Designing a minibinder against an Hsp90 ATPase activator homologue

The target was a bacterial Activator of Hsp90 ATPase homologue 1/2-like C-terminal domain-containing protein.

Target sequence: MNAVAQVVAKAEMLIRRPIAEVFEAFVDPAITARFWFSRGDARLEAGKRLRWHWDMYGVSQEIEVKDLQTNRRILIEWPNGDSNPSQVEWLFEELPGAGTFVSIRNSGFVGTPEEVIPRVVDATEGFTLVLAGLKACLEHGIALNLVADRFPRGLDG

Starting minibinder: SDEDYTPDELRVKIRKLLDELKDFGGTVGFQVMYIDKIFEENLNDKKMLISVFQKLKRMVVEYVR

Predicted structure:
């Protein structure tokens, strides 16, 4: 019997806000758009497909909501074109007296280690920026524009 | 020099580099989709094709090789 280790991108962060507020920030696209994508078509709802738009890049992506457990879990499928869909899972844990610990895992990468490792590194960076933007937004009311500011040079850089 | 390539040659090279960068889903993935959109909108603009090609070469070196 062989075990195959799967490489998973993981980003985690304490957000010093109540769990219902932190969970809602990912469910309601009007809130999520303050720190991640620029607009979303609908609230997350289990079994629904919806589209997120990164207008700062002129692109969009359809996602499928696979599971939604209020204040506990979000699971989506993130298609990467036709070949390698991946899954993104949020877990929310209340830390009494401190706030909400958010864990984001991106899994389902397929390929050789040489192919997969850079993609895991990229996803880890991406979700860490999302959590940092969320923290600034919910705790301090500040828009950091981290998604747009990651690649400020377009074709020039 | 990249300026010596024809537009047809550039389009072939660009598609190959985009294929090497597929399946990124995070920050690099958004940049790749942005560049792919610029490519598709400028297929007959050689100056733009050269810029796209040069950017993608840098990205492949940085993230793939």
């Amino acid at each position: 019997m062989n075990a195959v280790a799967q490489v998973v991108a993981k980003a985690e962060m304490l957000i010093r806000r109540p769990i219902a507020e932190v969970f809602e920030a990912f469910v309601d696209p009007a809130i999520t758009a303050r720190f991640w994508f620029s607009r979303g078509d609908a609230r997350l709802e289990a079994g629904k497909r919806l589209r997120w738009h990164w207008d700062m890049y002129g692109v969009s992506q359809e996602i499928e909501v696979k599971d939604l457990q209020t204040n506990r879990r979000i699971l989506i499928e993130w298609p990467n074109g036709d070949s390698n869909p991946s899954q993104v899972e949020w877990l929310f844990e209340e830390l009494p007296g401190a706030g909400t610990f958010v864990s984001i895992r991106n899994s389902g990468f397929v390929g050789t280690p040489e192919e997969v490792i850079p993609r895991v590194v990229d996803a880890t960076e991406g979700f860490t920026l999302v959590l940092a933007g969320l923290k600034a937004c919910l705790e301090h009311g500040i828009a950091l524009n981290l998604v747009a500011d990651r690649f400020p040079r377009g074709l020039d850089g | 020099s990249d300026e010596d390539y024809t537009p047809d040659e550039l389009r072939v090279k660009i598609r190959k580099l985009l294929d090497e960068l597929k399946d990124f889903g995070g920050t690099v993935g958004f940049q790749v989709m942005y560049i792919d959109k610029i490519f598709e909108e400028n297929l007959n603009d050689k100056k733009m094709l050269i810029s796209v090609f040069q950017k993608l070469k840098r990205m492949v070196v940085e993230y793939v090789r």

Every structure and outcome here reflects a computed view of the interface, and none was measured in a laboratory.

The first variant changed Asp23 to Ile in a binder loop, where the aspartate hydrogen-bonded to target Ser83. The mutation seemed to leave predicted affinity intact, so the starting design remained the current lead. Ile23 made a backbone hydrogen bond to target Arg119, while binder Lys22 lost its own. The Ser83 bond was apparently dispensable.

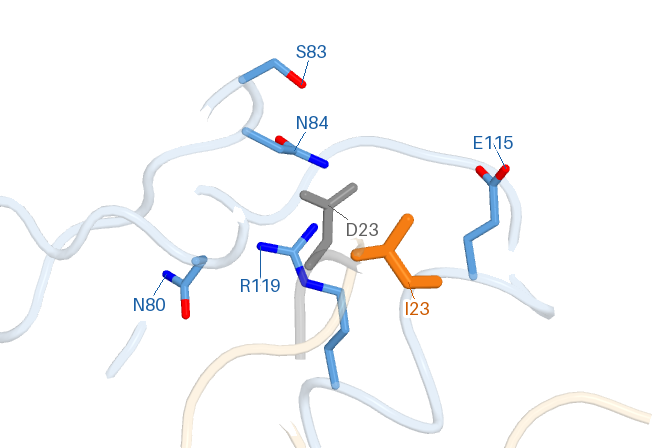
Asp23 to Ile, with the old side chain gray, the new one orange, and target residues including Ser83 and Arg119 blue. Only one of the repeated predictions is pictured each time, with dashes for its possible hydrogen bonds; the text counts only contacts that most of the models share.

Ile38 to Thr altered a residue of binder helix 2 that rested against target Leu155. With this mutation, the modelled association seemed to deteriorate. No reliable pose emerged, but a smaller, more polar side chain probably covered the leucine less well.

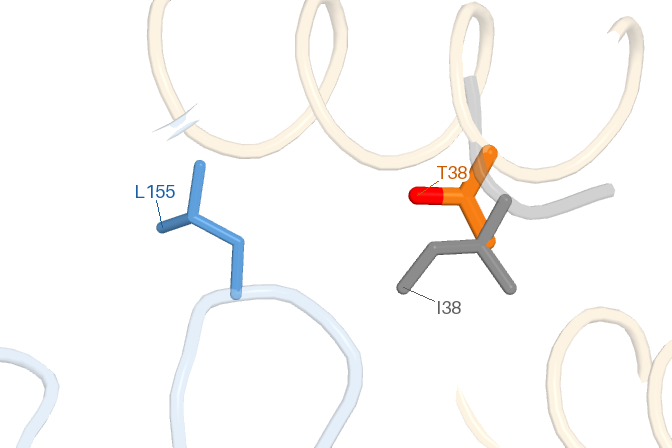
Ile38 to Thr beside target Leu155.

Gly26 to Lys added a side chain where the binder's loop backbone hydrogen-bonded to target Asp122. This variant was predicted to perform far worse than the current lead, and could not be placed with confidence. The loop may have needed glycine's small size or unusual backbone freedom.

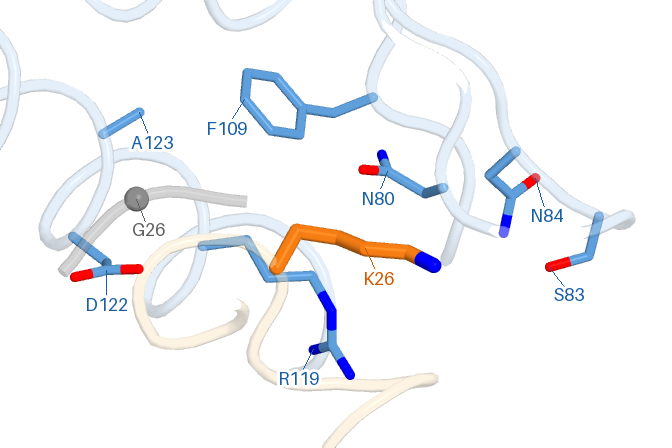
Gly26 to Lys, laid onto the earlier pose near target Arg119, Asp122 and Ala123.

Val28 to Tyr enlarged a helix 2 residue that lay against target Asp122 and bonded to it through the backbone. The mutation seemed to diminish predicted affinity sharply. The pose was uncertain, though the ring plausibly crowded this close approach.

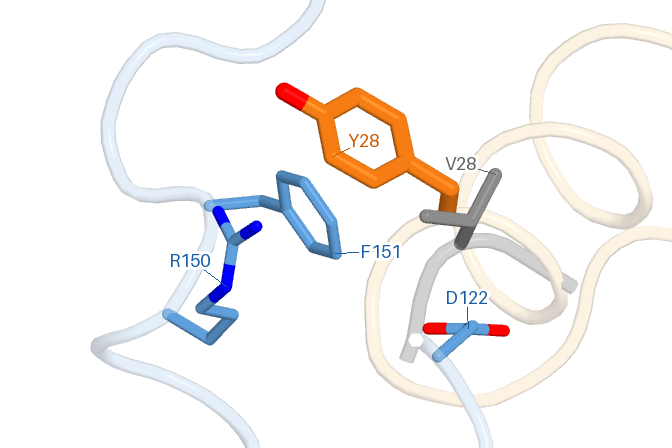
Val28 to Tyr, overlaid on the earlier pose with target Asp122, Arg150 and Phe151.

Asp23 to Tyr again replaced the loop's partner for target Ser83. The computed association seemed to hold, and the mutation was not kept. Tyr23 contacted target Asn80 and Arg119, with a backbone bond to the latter, while binder Lys22 and Gly29 lost their backbone bonds to the target. Gains and losses may have cancelled.

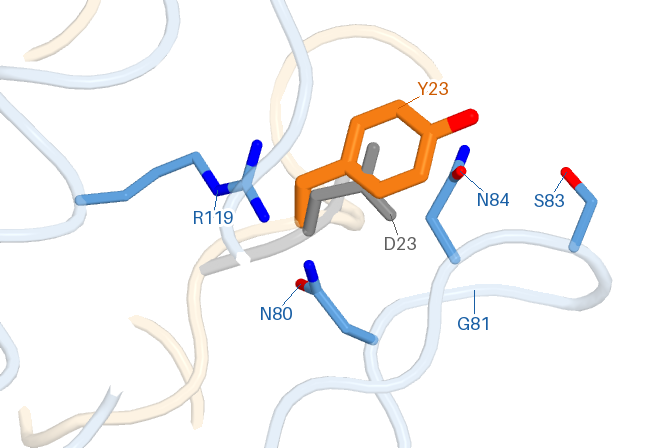
Asp23 to Tyr near target Asn80, Ser83 and Arg119.

Lys55 to Ile changed a helix 3 residue that touched target Leu155 and Gly157 and hydrogen-bonded to the Gly157 backbone. In the predictions, this variant performed worse than the current lead. Without a dependable pose, both the lost bond and an awkward fit of the branched side chain were possible causes.

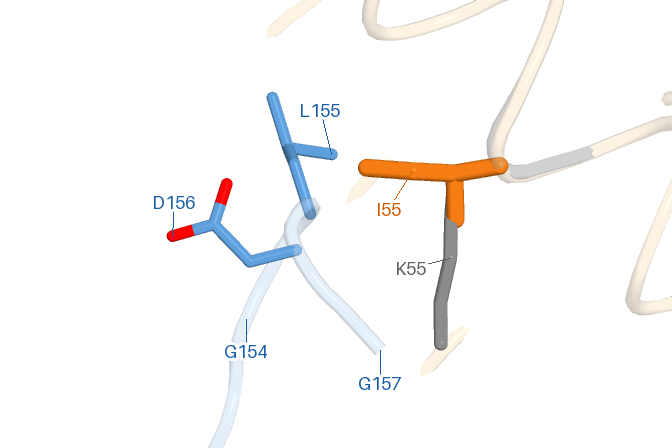
Lys55 to Ile, laid onto the earlier pose beside target Gly154 through Gly157.

Gly25 to Thr altered a loop residue that only grazed target Trp78 and Asp122. The mutation seemed to enhance predicted affinity, and this variant became the current lead. Thr25 brushed those residues as well as target Asn80, Asn106, Phe109 and Ala123, although binder Lys37 lost its bond to target Gly58. Threonine may have partly filled a hollow that glycine left empty.

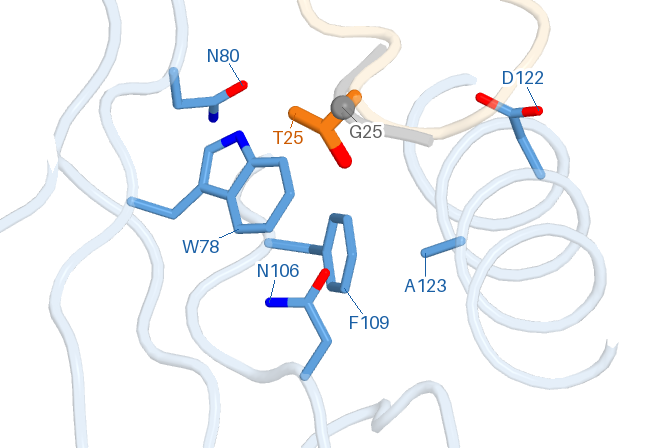
Gly25 to Thr among target Trp78, Asn106, Phe109 and Asp122.

Val52 to Met lengthened a helix 3 side chain in faint contact with target Leu155. With it, the modelled association seemed to deteriorate severely, and no trustworthy pose remained. So light a contact did not explain so large a loss.

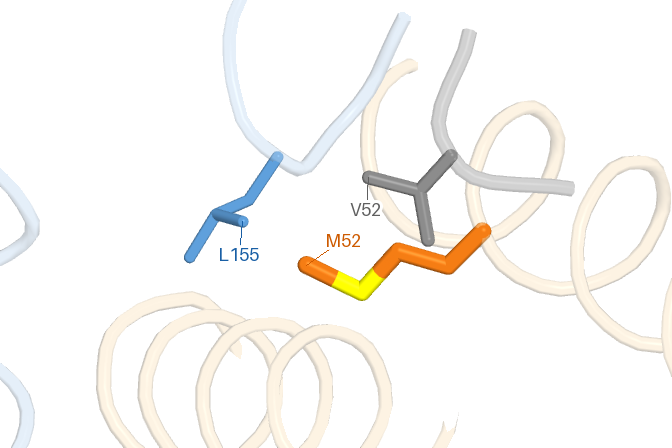
Val52 to Met near target Leu155.

Phe24 to Ala removed a ring from the binder loop that lay across target Pro118, Arg119 and Asp122. The variant was predicted to perform far worse than the current lead. Its placement was unresolved, but a methyl group presumably could not replace the ring's broad packing against proline and the arginine chain.

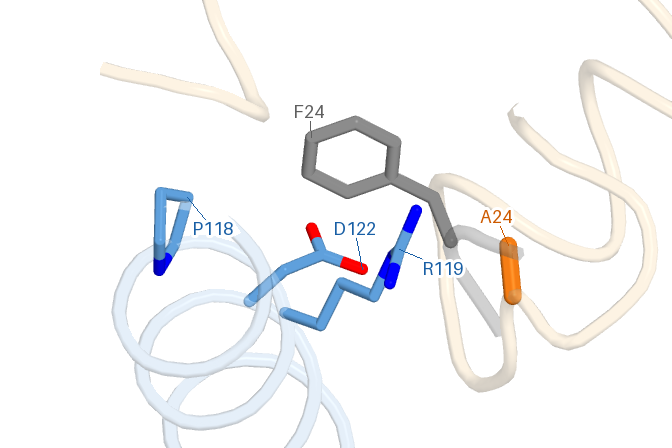
Phe24 to Ala beside target Pro118, Arg119 and Asp122.

The next variant combined Asp23 to Tyr with Phe30 to Leu. In the current lead, Asp23 bonded to target Ser83 and formed a salt bridge with Arg119, while Phe30 in helix 2 touched target Trp54, Tyr57 and Trp78. The pair seemed to leave computed affinity intact and was not carried forward. Tyr23 met target Asn80, Asp82 and Arg119, hydrogen-bonding to Asp82, and Leu30 met target Trp54, Tyr57 and Leu155. Other contacts formed, but binder Ile35 and Ile38 left target Leu155, perhaps offsetting them.

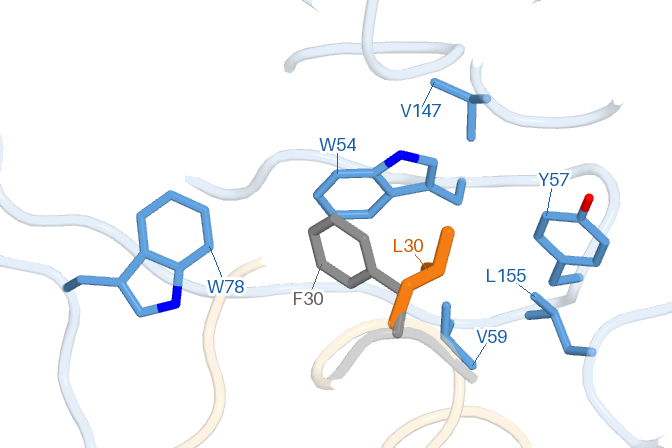
Phe30 to Leu among target Trp54, Tyr57, Trp78 and Leu155.

Phe24 to Leu came with Lys55 to Thr, altering both the loop's contact with target Pro118, Arg119 and Asp122 and the helix 3 contact with target Leu155 and Gly157. The predicted association seemed to deteriorate greatly, leaving no convincing pose. Loss of the ring was a plausible cause, given the alanine result, but neither mutation was tested alone.

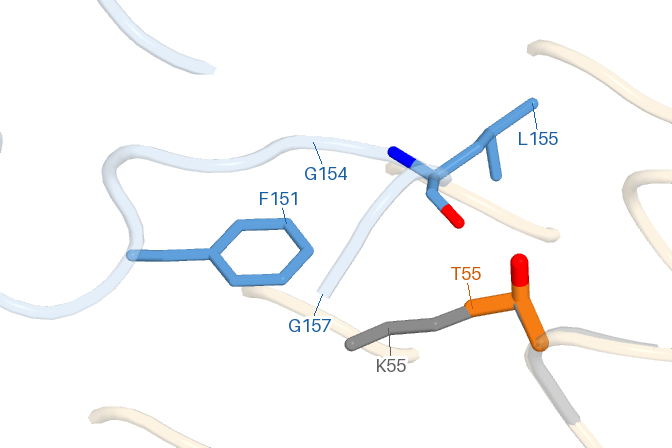
Lys55 to Thr, overlaid on the earlier pose near target Phe151, Leu155 and Gly157.

Gly26 to Arg replaced the loop glycine whose backbone bonded to target Asp122. Against the target, this variant was computed to perform far worse than the current lead. Its pose was unreliable, and as with lysine, a long side chain probably did not fit, even with a charge opposite to the aspartate's.

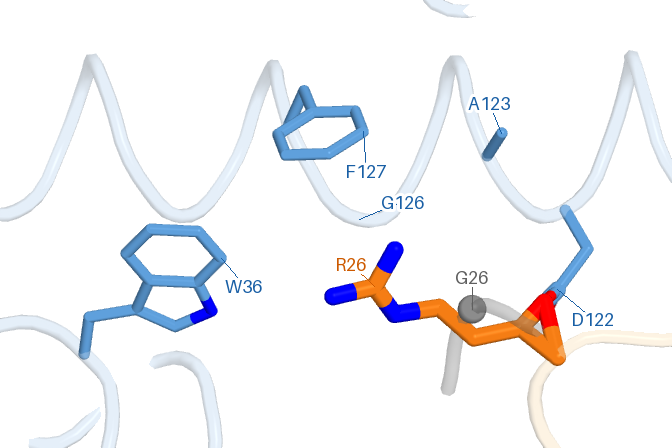
Gly26 to Arg near target Trp36, Asp122 and Phe127.

Thr27 to Ile and Ile35 to Val were made together in helix 2. Thr27 hydrogen-bonded to target Asp122 and Glu125 and touched Arg150, while Ile35 touched target Leu155. The pair seemed to enhance predicted affinity, and both joined Thr25 in the current lead. Ile27 kept the backbone bond to Asp122 and nestled against target Glu125, Gly126, Arg150 and Phe151. Val35 still touched Leu155, and binder Lys55 gained a bond to the target Gly154 backbone. Broader nonpolar packing may have outweighed the lost hydroxyl bonds, though the two mutations' effects could not be separated.

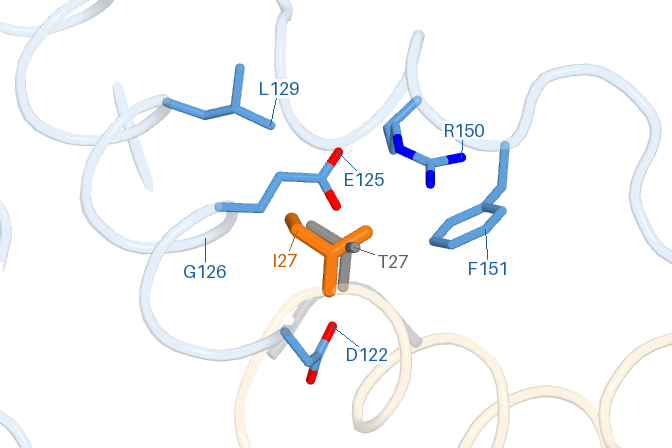
Thr27 to Ile among target Asp122, Glu125, Arg150 and Phe151.

Phe30 to Leu was then made alone, replacing a ring that now touched target Trp54 and Trp78. With this mutation, the modelled association seemed to improve greatly, and the variant became the current lead. Leu30 sat against target Trp54 and Tyr57, while binder Val52 lost contact with target Leu155. Leucine may have fitted this aromatic patch more comfortably. Its earlier pairing with Tyr23, before Ile27 and Val35 were present, had brought no gain, suggesting that the benefit depended on the surrounding sequence.

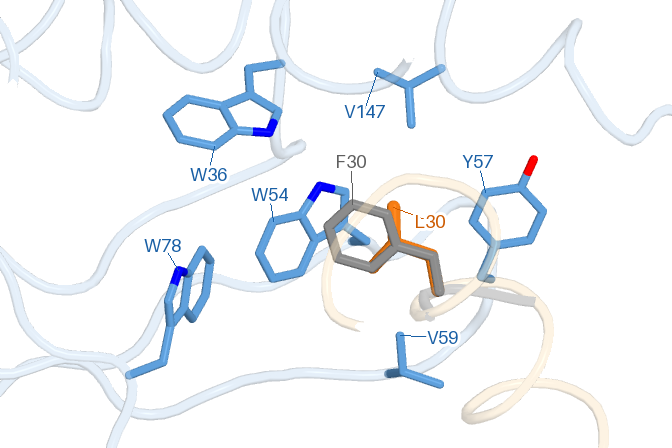
Phe30 to Leu near target Trp54, Tyr57 and Trp78.

Lys55 to Gly removed a side chain that touched target Leu155 and bonded to the backbones of target Gly154 and Gly157. The variant was predicted to perform on par with the current lead and was not kept. Gly55 only skimmed target Asp156 and Gly157. Binder Tyr34 gained contact with target Leu155, while binder Arg58 lost its bond to that residue. The lysine's bonds thus looked dispensable, and isoleucine's earlier cost more likely reflected its shape or the different background.

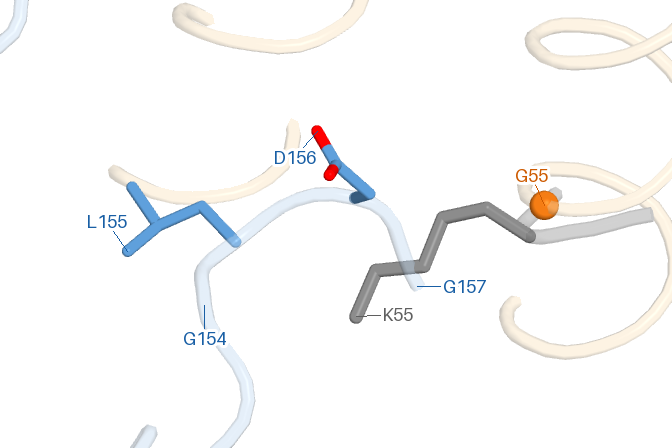
Lys55 to Gly beside target Gly154 through Gly157.

Glu20 to Tyr, in helix 1, was paired with Asp23 to Glu. The Glu20 backbone bonded to target Arg119, and Asp23 now bonded to target Asn80. The pair seemed to diminish predicted affinity sharply. Tyr20 kept the backbone bond, and Glu23 formed a salt bridge with Arg119. Elsewhere, binder Thr25 gained a bond to target Asn106, while losses included binder Lys22's bond to Arg119 and binder Ile27's contact with target Val147. These mixed changes neither explained the drop nor singled out one mutation.

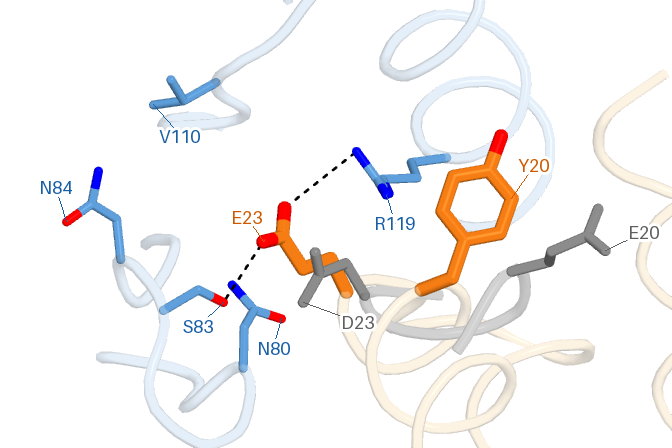
Glu20 to Tyr and Asp23 to Glu near target Asn80, Ser83 and Arg119.

The best design overall carried Gly25 to Thr, Thr27 to Ile, Phe30 to Leu and Ile35 to Val. It was predicted to perform far better than the start, with a confidently modelled interface.

Final sequence: SDEDYTPDELRVKIRKLLDELKDFTGIVGLQVMYVDKIFEENLNDKKMLISVFQKLKRMVVEYVR

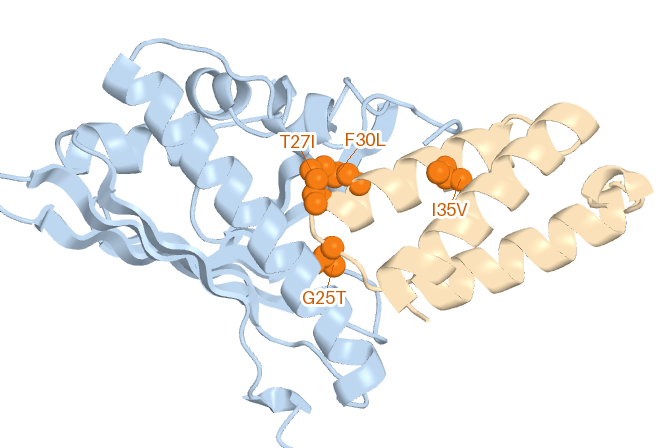
The final complex, with the target pale blue, the binder pale orange, and side chains that differ from the start as orange spheres.

The predictions favored a binder whose backbone at positions 26 to 29 hydrogen-bonded to target Asp122, with glycine at 26 and a compact valine at 28. Beside these, they favored phenylalanine at 24 against target Pro118 and Arg119, threonine at 25, and isoleucine at 27 together with valine at 35. In that setting, leucine suited position 30 better than phenylalanine against the target's aromatic patch. Near target Leu155, they preferred the nonpolar Ile38 and the short Val52 of the binder.

Binder position 23 tolerated isoleucine or tyrosine, and position 55 tolerated glycine. The predictions argued against long side chains at 26, a bulky ring at 28, loss of the ring at 24, threonine at 38, methionine at 52, isoleucine at 55, and the pairing of Tyr20 with Glu23.